Student: A tyrosine sits amid the hydrophobic side chains of this site on a Chloroflexota cytotoxin, with charged residues to either side. How does an 81-residue minibinder meet that surface?

The target is: MPIELTKRFIKQYARLPKAIQQKVDKALALLDTDFRHPGLRSHPIESAPGVIEAYVDRKYRMTFERHGDSLIMRNVDNHDDCLRQP

The starting binder is: DDEDDKLFKKFINTAEKILKKNVSPGQAVFLFLKASVVIMEIIKKKITDVDEGIEAIKRLLPDLTKKEVELNKQIVKEVLQ

The two are predicted to dock like this:
Amino acid sequence: MPIELTKRFIKQYARLPKAIQQKVDKALALLDTDFRHPGLRSHPIESAPGVIEAYVDRKYRMTFERHGDSLIMRNVDNHDDCLRQP
Amino acid sequence: DDEDDKLFKKFINTAEKILKKNVSPGQAVFLFLKASVVIMEIIKKKITDVDEGIEAIKRLLPDLTKKEVELNKQIVKEVLQ
């Protein structure tokens, strides 16, 4: 499934600690293969219709939209900030 | 600012072009993100010298394979030209 990166996602990714960047890399590989992979724990965000949140690790999340057959990555941040600005 | 946005757009177009021709789509996303770490440093520090940009690759991305390093060098060279 084609993954498209937004300017916002790229900027947020570049700020992450290296260890978290590596976990995001793995999570994006799962999204590319199977966005329904149970390890992603993908779920819609109530406060942001059409936006899906996926697990990176205990503290970090990433958000995306489906647009046709593409996934558009929106944000990656700690869980609280991801919910505040999906 | 407008100049940072132009450089970032040039990066996006350059990285897409180079990576789509050289790696699989899944690898392209990975390398696109790795290159973005370097490009954001270039923008932040106003780096205009190609050799300085290439040195940033070694400092910021020490774990890349030889092929990944060469692709990043190509992106930096084209963006800073």
């Amino acid at each position: 499934m084609p993954i498209e990166l937004t300017k916002r996602f790229i900027k947020q990714y570049a700020r992450l600690p290296k260890a978290i960047q590596q976990k995001v890399d793995k999570a994006l590989a799962l999204l590319d293969t199977d966005f329904r992979h149970p390890g992603l724990r993908s779920h819609p965000i109530e406060s942001a219709p059409g936006v899906i949140e996926a697990y990176v690790d205990r503290k970090y999340r990433m958000t995306f939209e489906r647009h046709g057959d593409s996934l558009i990555m929106r944000n990656v941040d700690n869980h609280d900030d991801c919910l505040r600005q999906p | 600012d407008d100049e940072d946005d132009k450089l970032f757009k040039k990066f996006i177009n350059t990285a897409e072009k180079i990576l789509k021709k050289n790696v699989s789509p899944g690898q392209a996303v990975f390398l696109f993100l790795k290159a973005s770490v370097v490009i954001m440093e270039i923008i932040k520090k106003k780096i205009t010298d190609v050799d300085e940009g290439i040195e940033a690759i070694k400092r910021l991305l020490p774990d890349l394979t030889k092929k990944e390093v060469e692709l990043n060098k190509q992106i930096v060279k084209e963006v800073l030209q």

Tutor: Every structure and every effect on binding here is computed by prediction, not measured. That tyrosine is target Y13. From binder helix 2, L33 and V37 rest against it, while K34 hydrogen-bonds to it and forms a salt bridge with target D25. Binder V29 and F32 cover target L5. From helix 1, binder D5 and F8 reach target K7.

Student: If the binder carries F8Y/K34R, does binding get stronger?

Tutor: No, it is predicted to weaken sharply. In the parent, meaning the best design so far, F8 lies against target K7 and I10, and K34 links target Y13 and D25. The variant cannot be placed reliably on the target, so its contacts are unknown, and either mutation could be responsible.

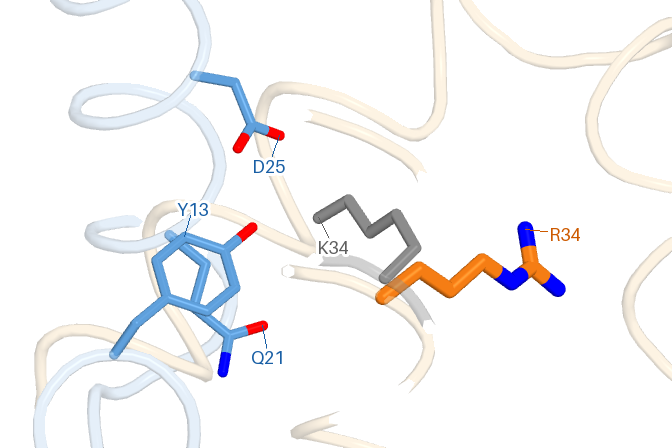
K34R overlaid on the parent's pose, with the old side chain gray, the new one orange, and target Y13, Q21 and D25 blue. Throughout, dashed lines are the polar contacts of just the one model drawn; the description keeps to bonds found in a majority of the models.

Student: Which direction does binding move with Q27E/V29I?

Tutor: Steeply downward, in the prediction. On binder helix 2, Q27 has no lasting target contact, while V29 nestles against target I3 and L5. The variant has no dependable bound arrangement. Extra bulk at 29 or the new negative charge might be the cause.

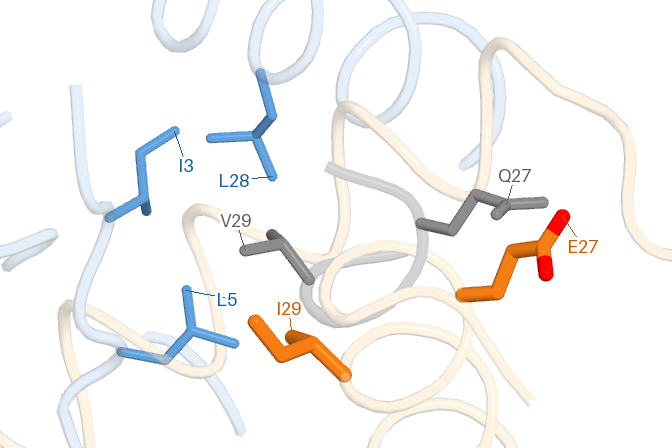
Q27E/V29I overlaid on the parent's pose, near target I3, L5 and L28.

Student: With F8Y alone, does the binder become less sticky?

Tutor: Yes, its predicted grip is far weaker. The parent's packing against target K7 and I10 gives way to an uncertain placement. Tyrosine adds only a hydroxyl, so this spot probably lacks either room or a partner for that polar group. This mutation could account for the F8Y/K34R result, which leaves K34R unjudged.

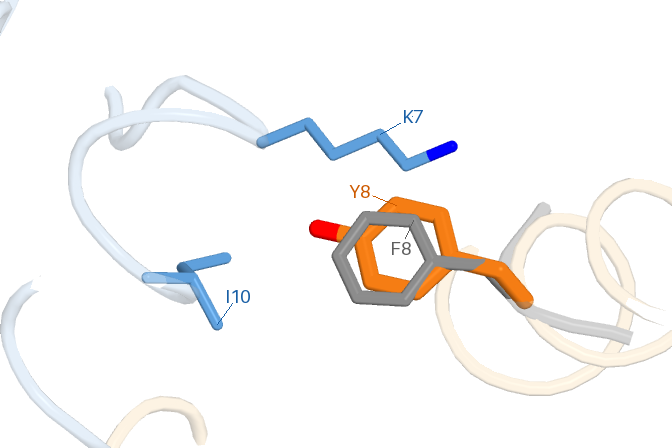
F8Y beside target K7 and I10.

Student: Would S36Q/V37Y strengthen binding?

Tutor: No, it is expected to weaken greatly. In helix 2, binder S36 grazes target I10 and Y13, and V37 sits against target Y13 and A14. Both replacements are larger and may hold the helices apart, though there is no trustworthy complex to confirm it.

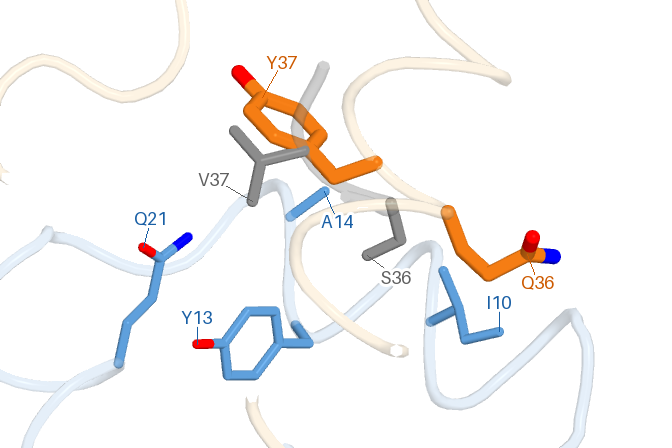
S36Q/V37Y with target I10, Y13, A14 and Q21.

Student: Which way does binding go with D5E/F30I?

Tutor: Upward, as modelled, and this becomes the parent. Binder D5 pairs with target K7 alone, whereas E5 also forms a salt bridge with target K11, plausibly through its longer reach. Binder I30 leans on target D25, as F30 does before it. Elsewhere, binder L33 gains target I10, while binder K34 loses its hydrogen bond to target Y13 and binder M40 leaves target K11. Neither mutation can take sole credit.

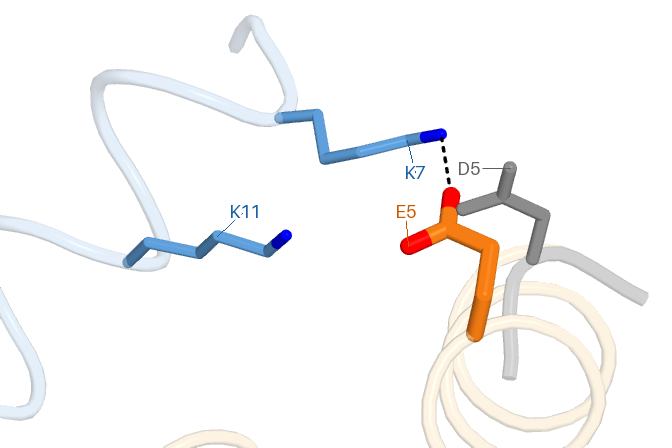
D5E with target K7 and K11.

Student: Does E5Y make the binder less sticky?

Tutor: Yes, much less, by prediction. Tyrosine cannot replace the glutamate's salt bridges to target K7 and K11, and the variant finds no convincing position. With aspartate and glutamate both accommodated here, negative charge seems to matter.

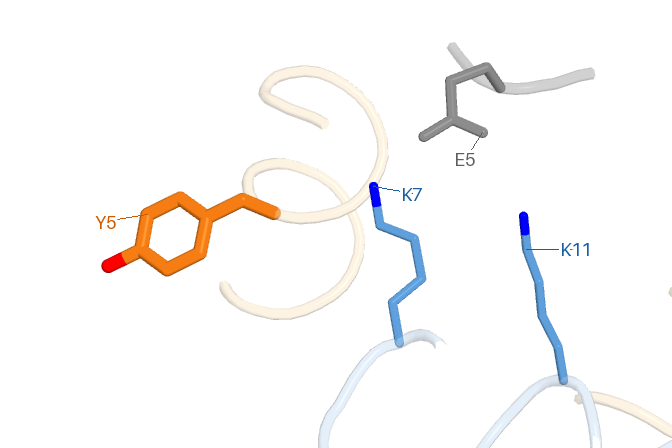
E5Y overlaid on the parent's pose, beside target K7 and K11.

Student: If the binder carries F8I/L33A, does it hold more tightly?

Tutor: No, computed binding falls a long way. The parent's F8 covers target K7, I10 and K11, and its L33 fits among target L5, F9, I10 and Y13. Alanine would probably leave a hollow in that hydrophobic patch, but the ring at 8 goes too, and no reliable complex emerges.

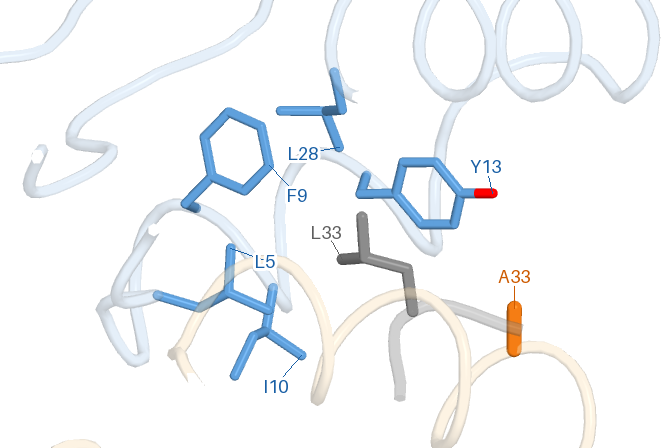
L33A overlaid on the parent's pose, among target L5, F9, I10, Y13 and L28.

Student: Where does F8V/F32Y take binding?

Tutor: Far downward, the prediction says. Binder V8 keeps target K7 but falls short of I10 and K11. Binder Y32 retains the phenylalanine's contacts with target L5 and I10. Binder L33 also loses target I10, although binder I30 gains target L28. Poorer coverage of I10 is a plausible cause, but the added hydroxyl may contribute.

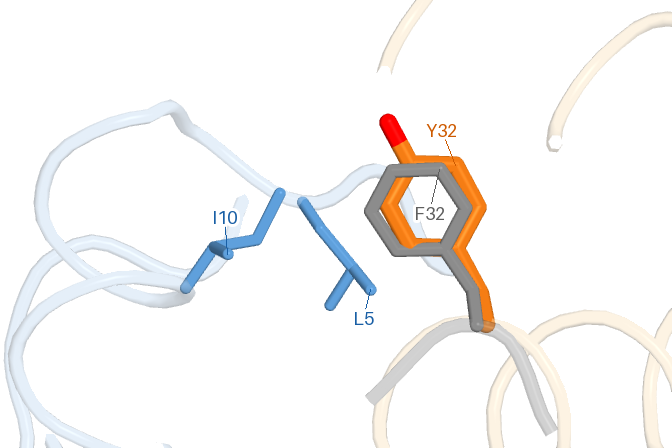
F32Y next to target L5 and I10.

Student: Is the V29W/L33W variant less sticky?

Tutor: Yes, it is modelled as far less sticky. The parent's V29 and L33 both touch target L5, within the patch running from target I3 to Y13. Tryptophans are probably too bulky there, though the variant's placement is too uncertain to show a clash.

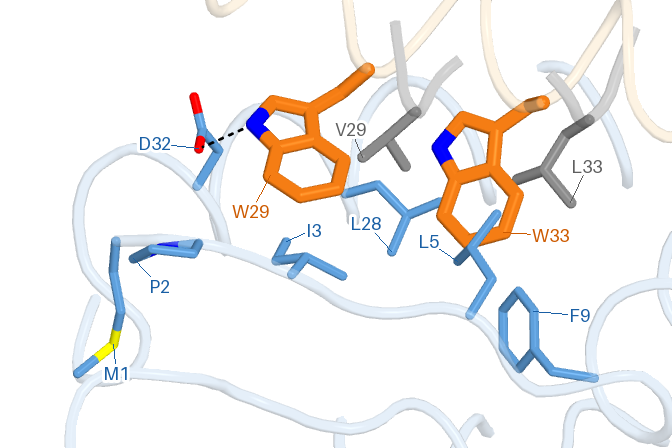
V29W/L33W with target residues including I3, L5, F9 and L28.

Student: Does binding get stronger with L33Y/K34A?

Tutor: No, a large loss is predicted, with no settled binding position. Tyrosine brings a bigger, more polar group to the leucine's place among target L5, F9, I10 and Y13. Alanine removes the charge that pairs with target D25. Either could be costly.

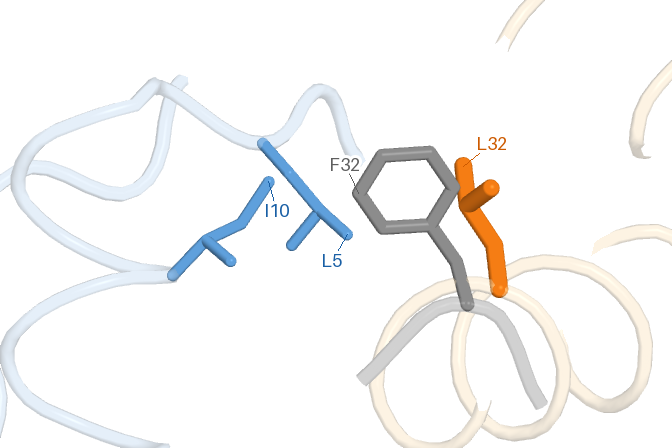
F32L beside target L5 and I10.

Student: Before going further with L33Y/K34A, which direction does binding move with F32L/L60D, the variant that precedes it from the same parent?

Tutor: Strongly downward, as computed. Binder F32 covers target L5 and I10, while L32 only brushes L5. On binder helix 3, L60 skims target K18, but D60 makes no stable contact despite its opposite charge. Binder F8 loses target I10 and binder M40 loses target A14. Binder S36 and V37 take up those respective contacts, and the backbone of binder G26 hydrogen-bonds to target D32, apparently without compensating. Neither this variant nor L33Y/K34A is carried forward.

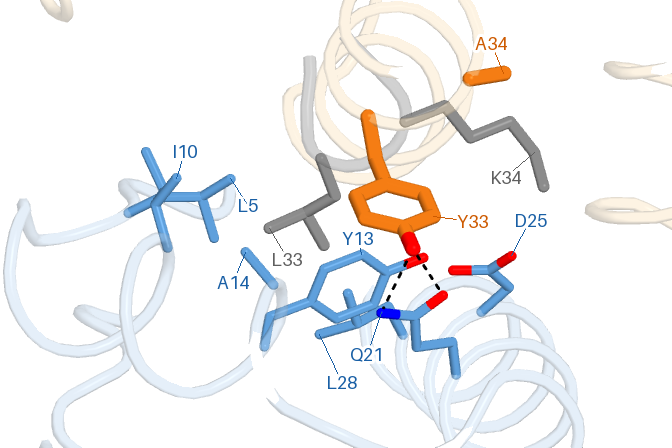
L33Y/K34A with target residues including L5, I10, Y13 and D25.

Student: With N13K, does the binder lose stickiness?

Tutor: No, it is predicted to be about equally sticky, and the parent stays. Neither asparagine nor lysine at this helix 1 position keeps contact with the target. Binder K34 regains its hydrogen bond to target Y13, which suggests that this bond alone counts for little.

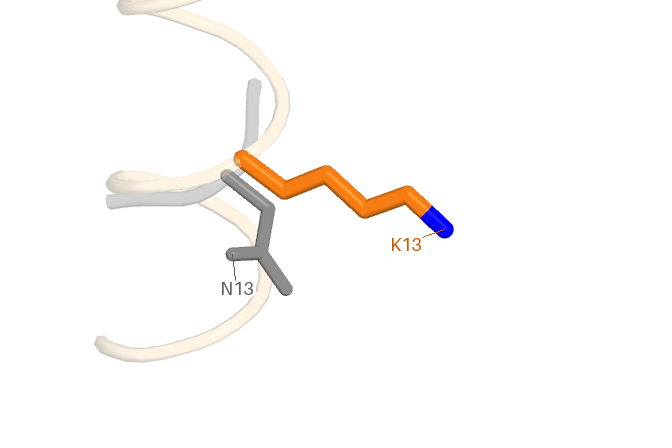
N13K, with no target residue near enough to draw.

Student: Would the binder hold more strongly with G26L?

Tutor: Yes, predicted binding is much stronger, and this is the new parent. Glycine at this helix 2 position hardly reaches target D32, while leucine packs against target A29 and D32. It likely fills unused space, and it also favors a helix more than glycine does. Binder K34 recovers its hydrogen bond to target Y13, and binder V37 gains target A14.

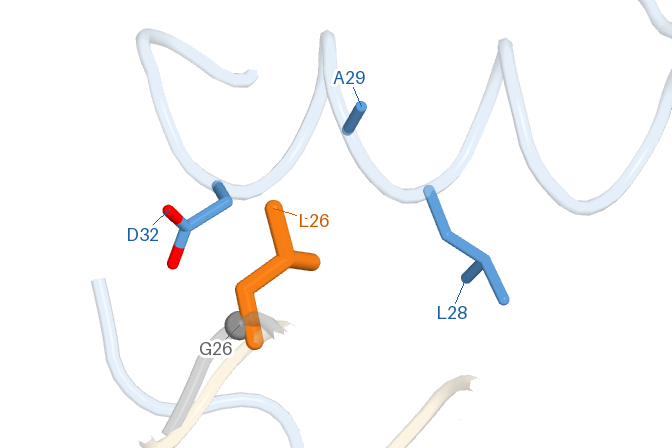
G26L with target L28, A29 and D32.

Student: Which way does K9D/F32I move binding?

Tutor: Upward in the prediction, so both mutations join the parent. Binder K9 has no regular partner on the target, but D9 forms a salt bridge with target K7. Binder I32 keeps target L5 and gives up I10, while binder K34 and V37 lose their hydrogen bond and packing, respectively, with target Y13. Better charge matching may outweigh those losses, though neither mutation appears alone.

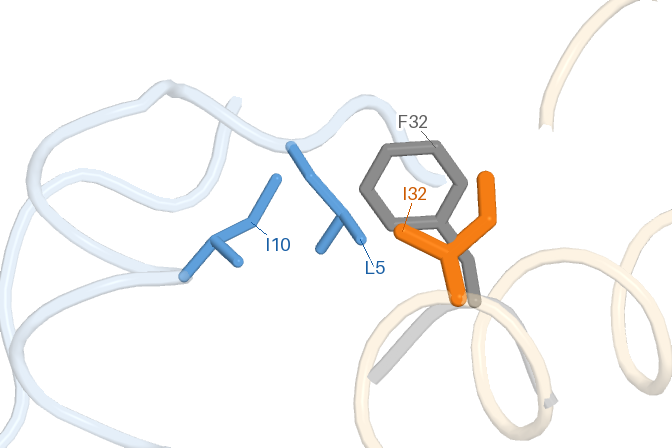
F32I beside target L5 and I10.

Student: Does L33F leave the binder less sticky?

Tutor: Yes, far less, as modelled. Phenylalanine keeps the leucine's contacts with target L5, F9, I10 and Y13 and adds target L28. Binder I30 loses that same L28, and binder I32 gains target I10. These contacts do not explain so large a drop; perhaps the rigid ring distorts the fit.

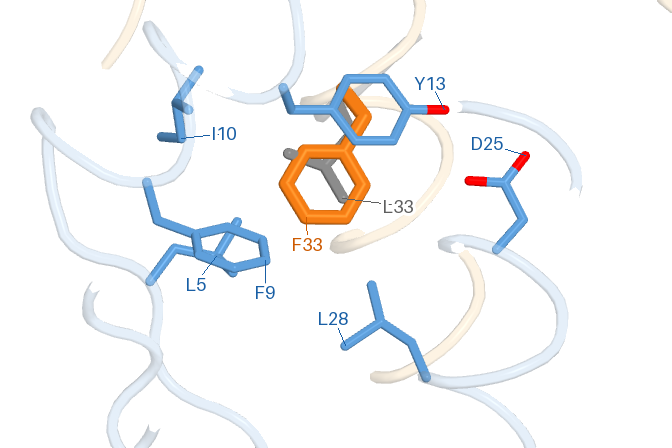
L33F among target L5, F9, I10, Y13, D25 and L28.

Student: If the binder carries F11I/I30K, does binding improve?

Tutor: No, it is expected to weaken. Binder F11, on helix 1, lightly touches target I10, and I11 has no consistent contact. Binder I30 rests on target D25 and L28, whereas K30 merely grazes target D25 and A29. Binder K34 loses its salt bridge to D25, possibly because the nearby lysines interfere with each other. Binder M40 shifts from target A14 to K11, and binder S36 picks up A14.

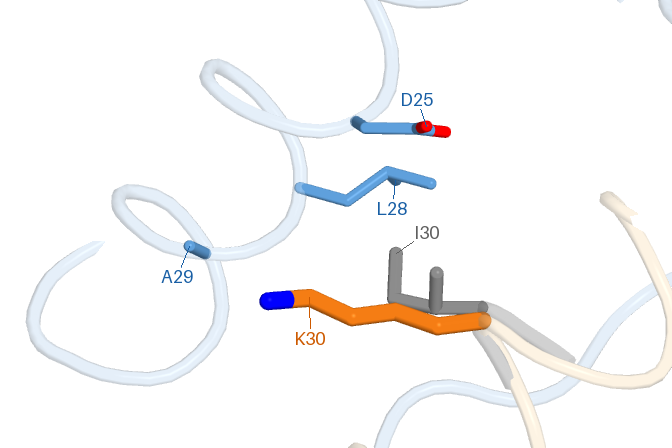
I30K near target D25, L28 and A29.

Student: Which design comes out best overall?

Tutor: The one carrying D5E/K9D/G26L/F30I/F32I, with a confidently modelled interface and far better predicted binding than the start.

Its sequence is: DDEDEKLFDKFINTAEKILKKNVSPLQAVILILKASVVIMEIIKKKITDVDEGIEAIKRLLPDLTKKEVELNKQIVKEVLQ

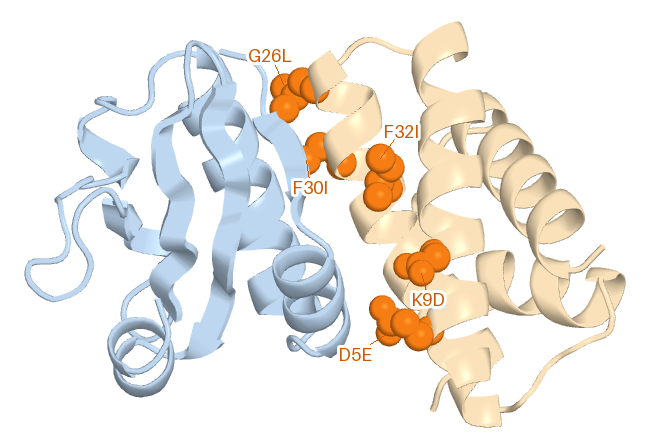
The whole final complex, with the target pale blue, the binder pale orange, and side chains that differ from the start as orange spheres.

Student: What does this target want from a binder?

Tutor: The predictions favor a closely fitted hydrophobic center with matching charges around it. On binder helix 1, that means acidic residues at 5 and 9 facing the target's K7 and K11 patch, and phenylalanine at 8 over target I10. On helix 2, they favor leucine at 33 among target L5, F9, I10 and Y13, and leucine at 26 against target A29 and D32. Binder V29, I30, I32 and M40 complete the packing, and binder K34 pairs with target D25, though their separate contributions are untested.

The clearest things to avoid are tyrosine at binder 5 or 8 and phenylalanine at 33, each enough alone for a large predicted loss. Paired mutations also caution against other size changes at 33, more bulk at 29, 36 and 37, and lysine at 30.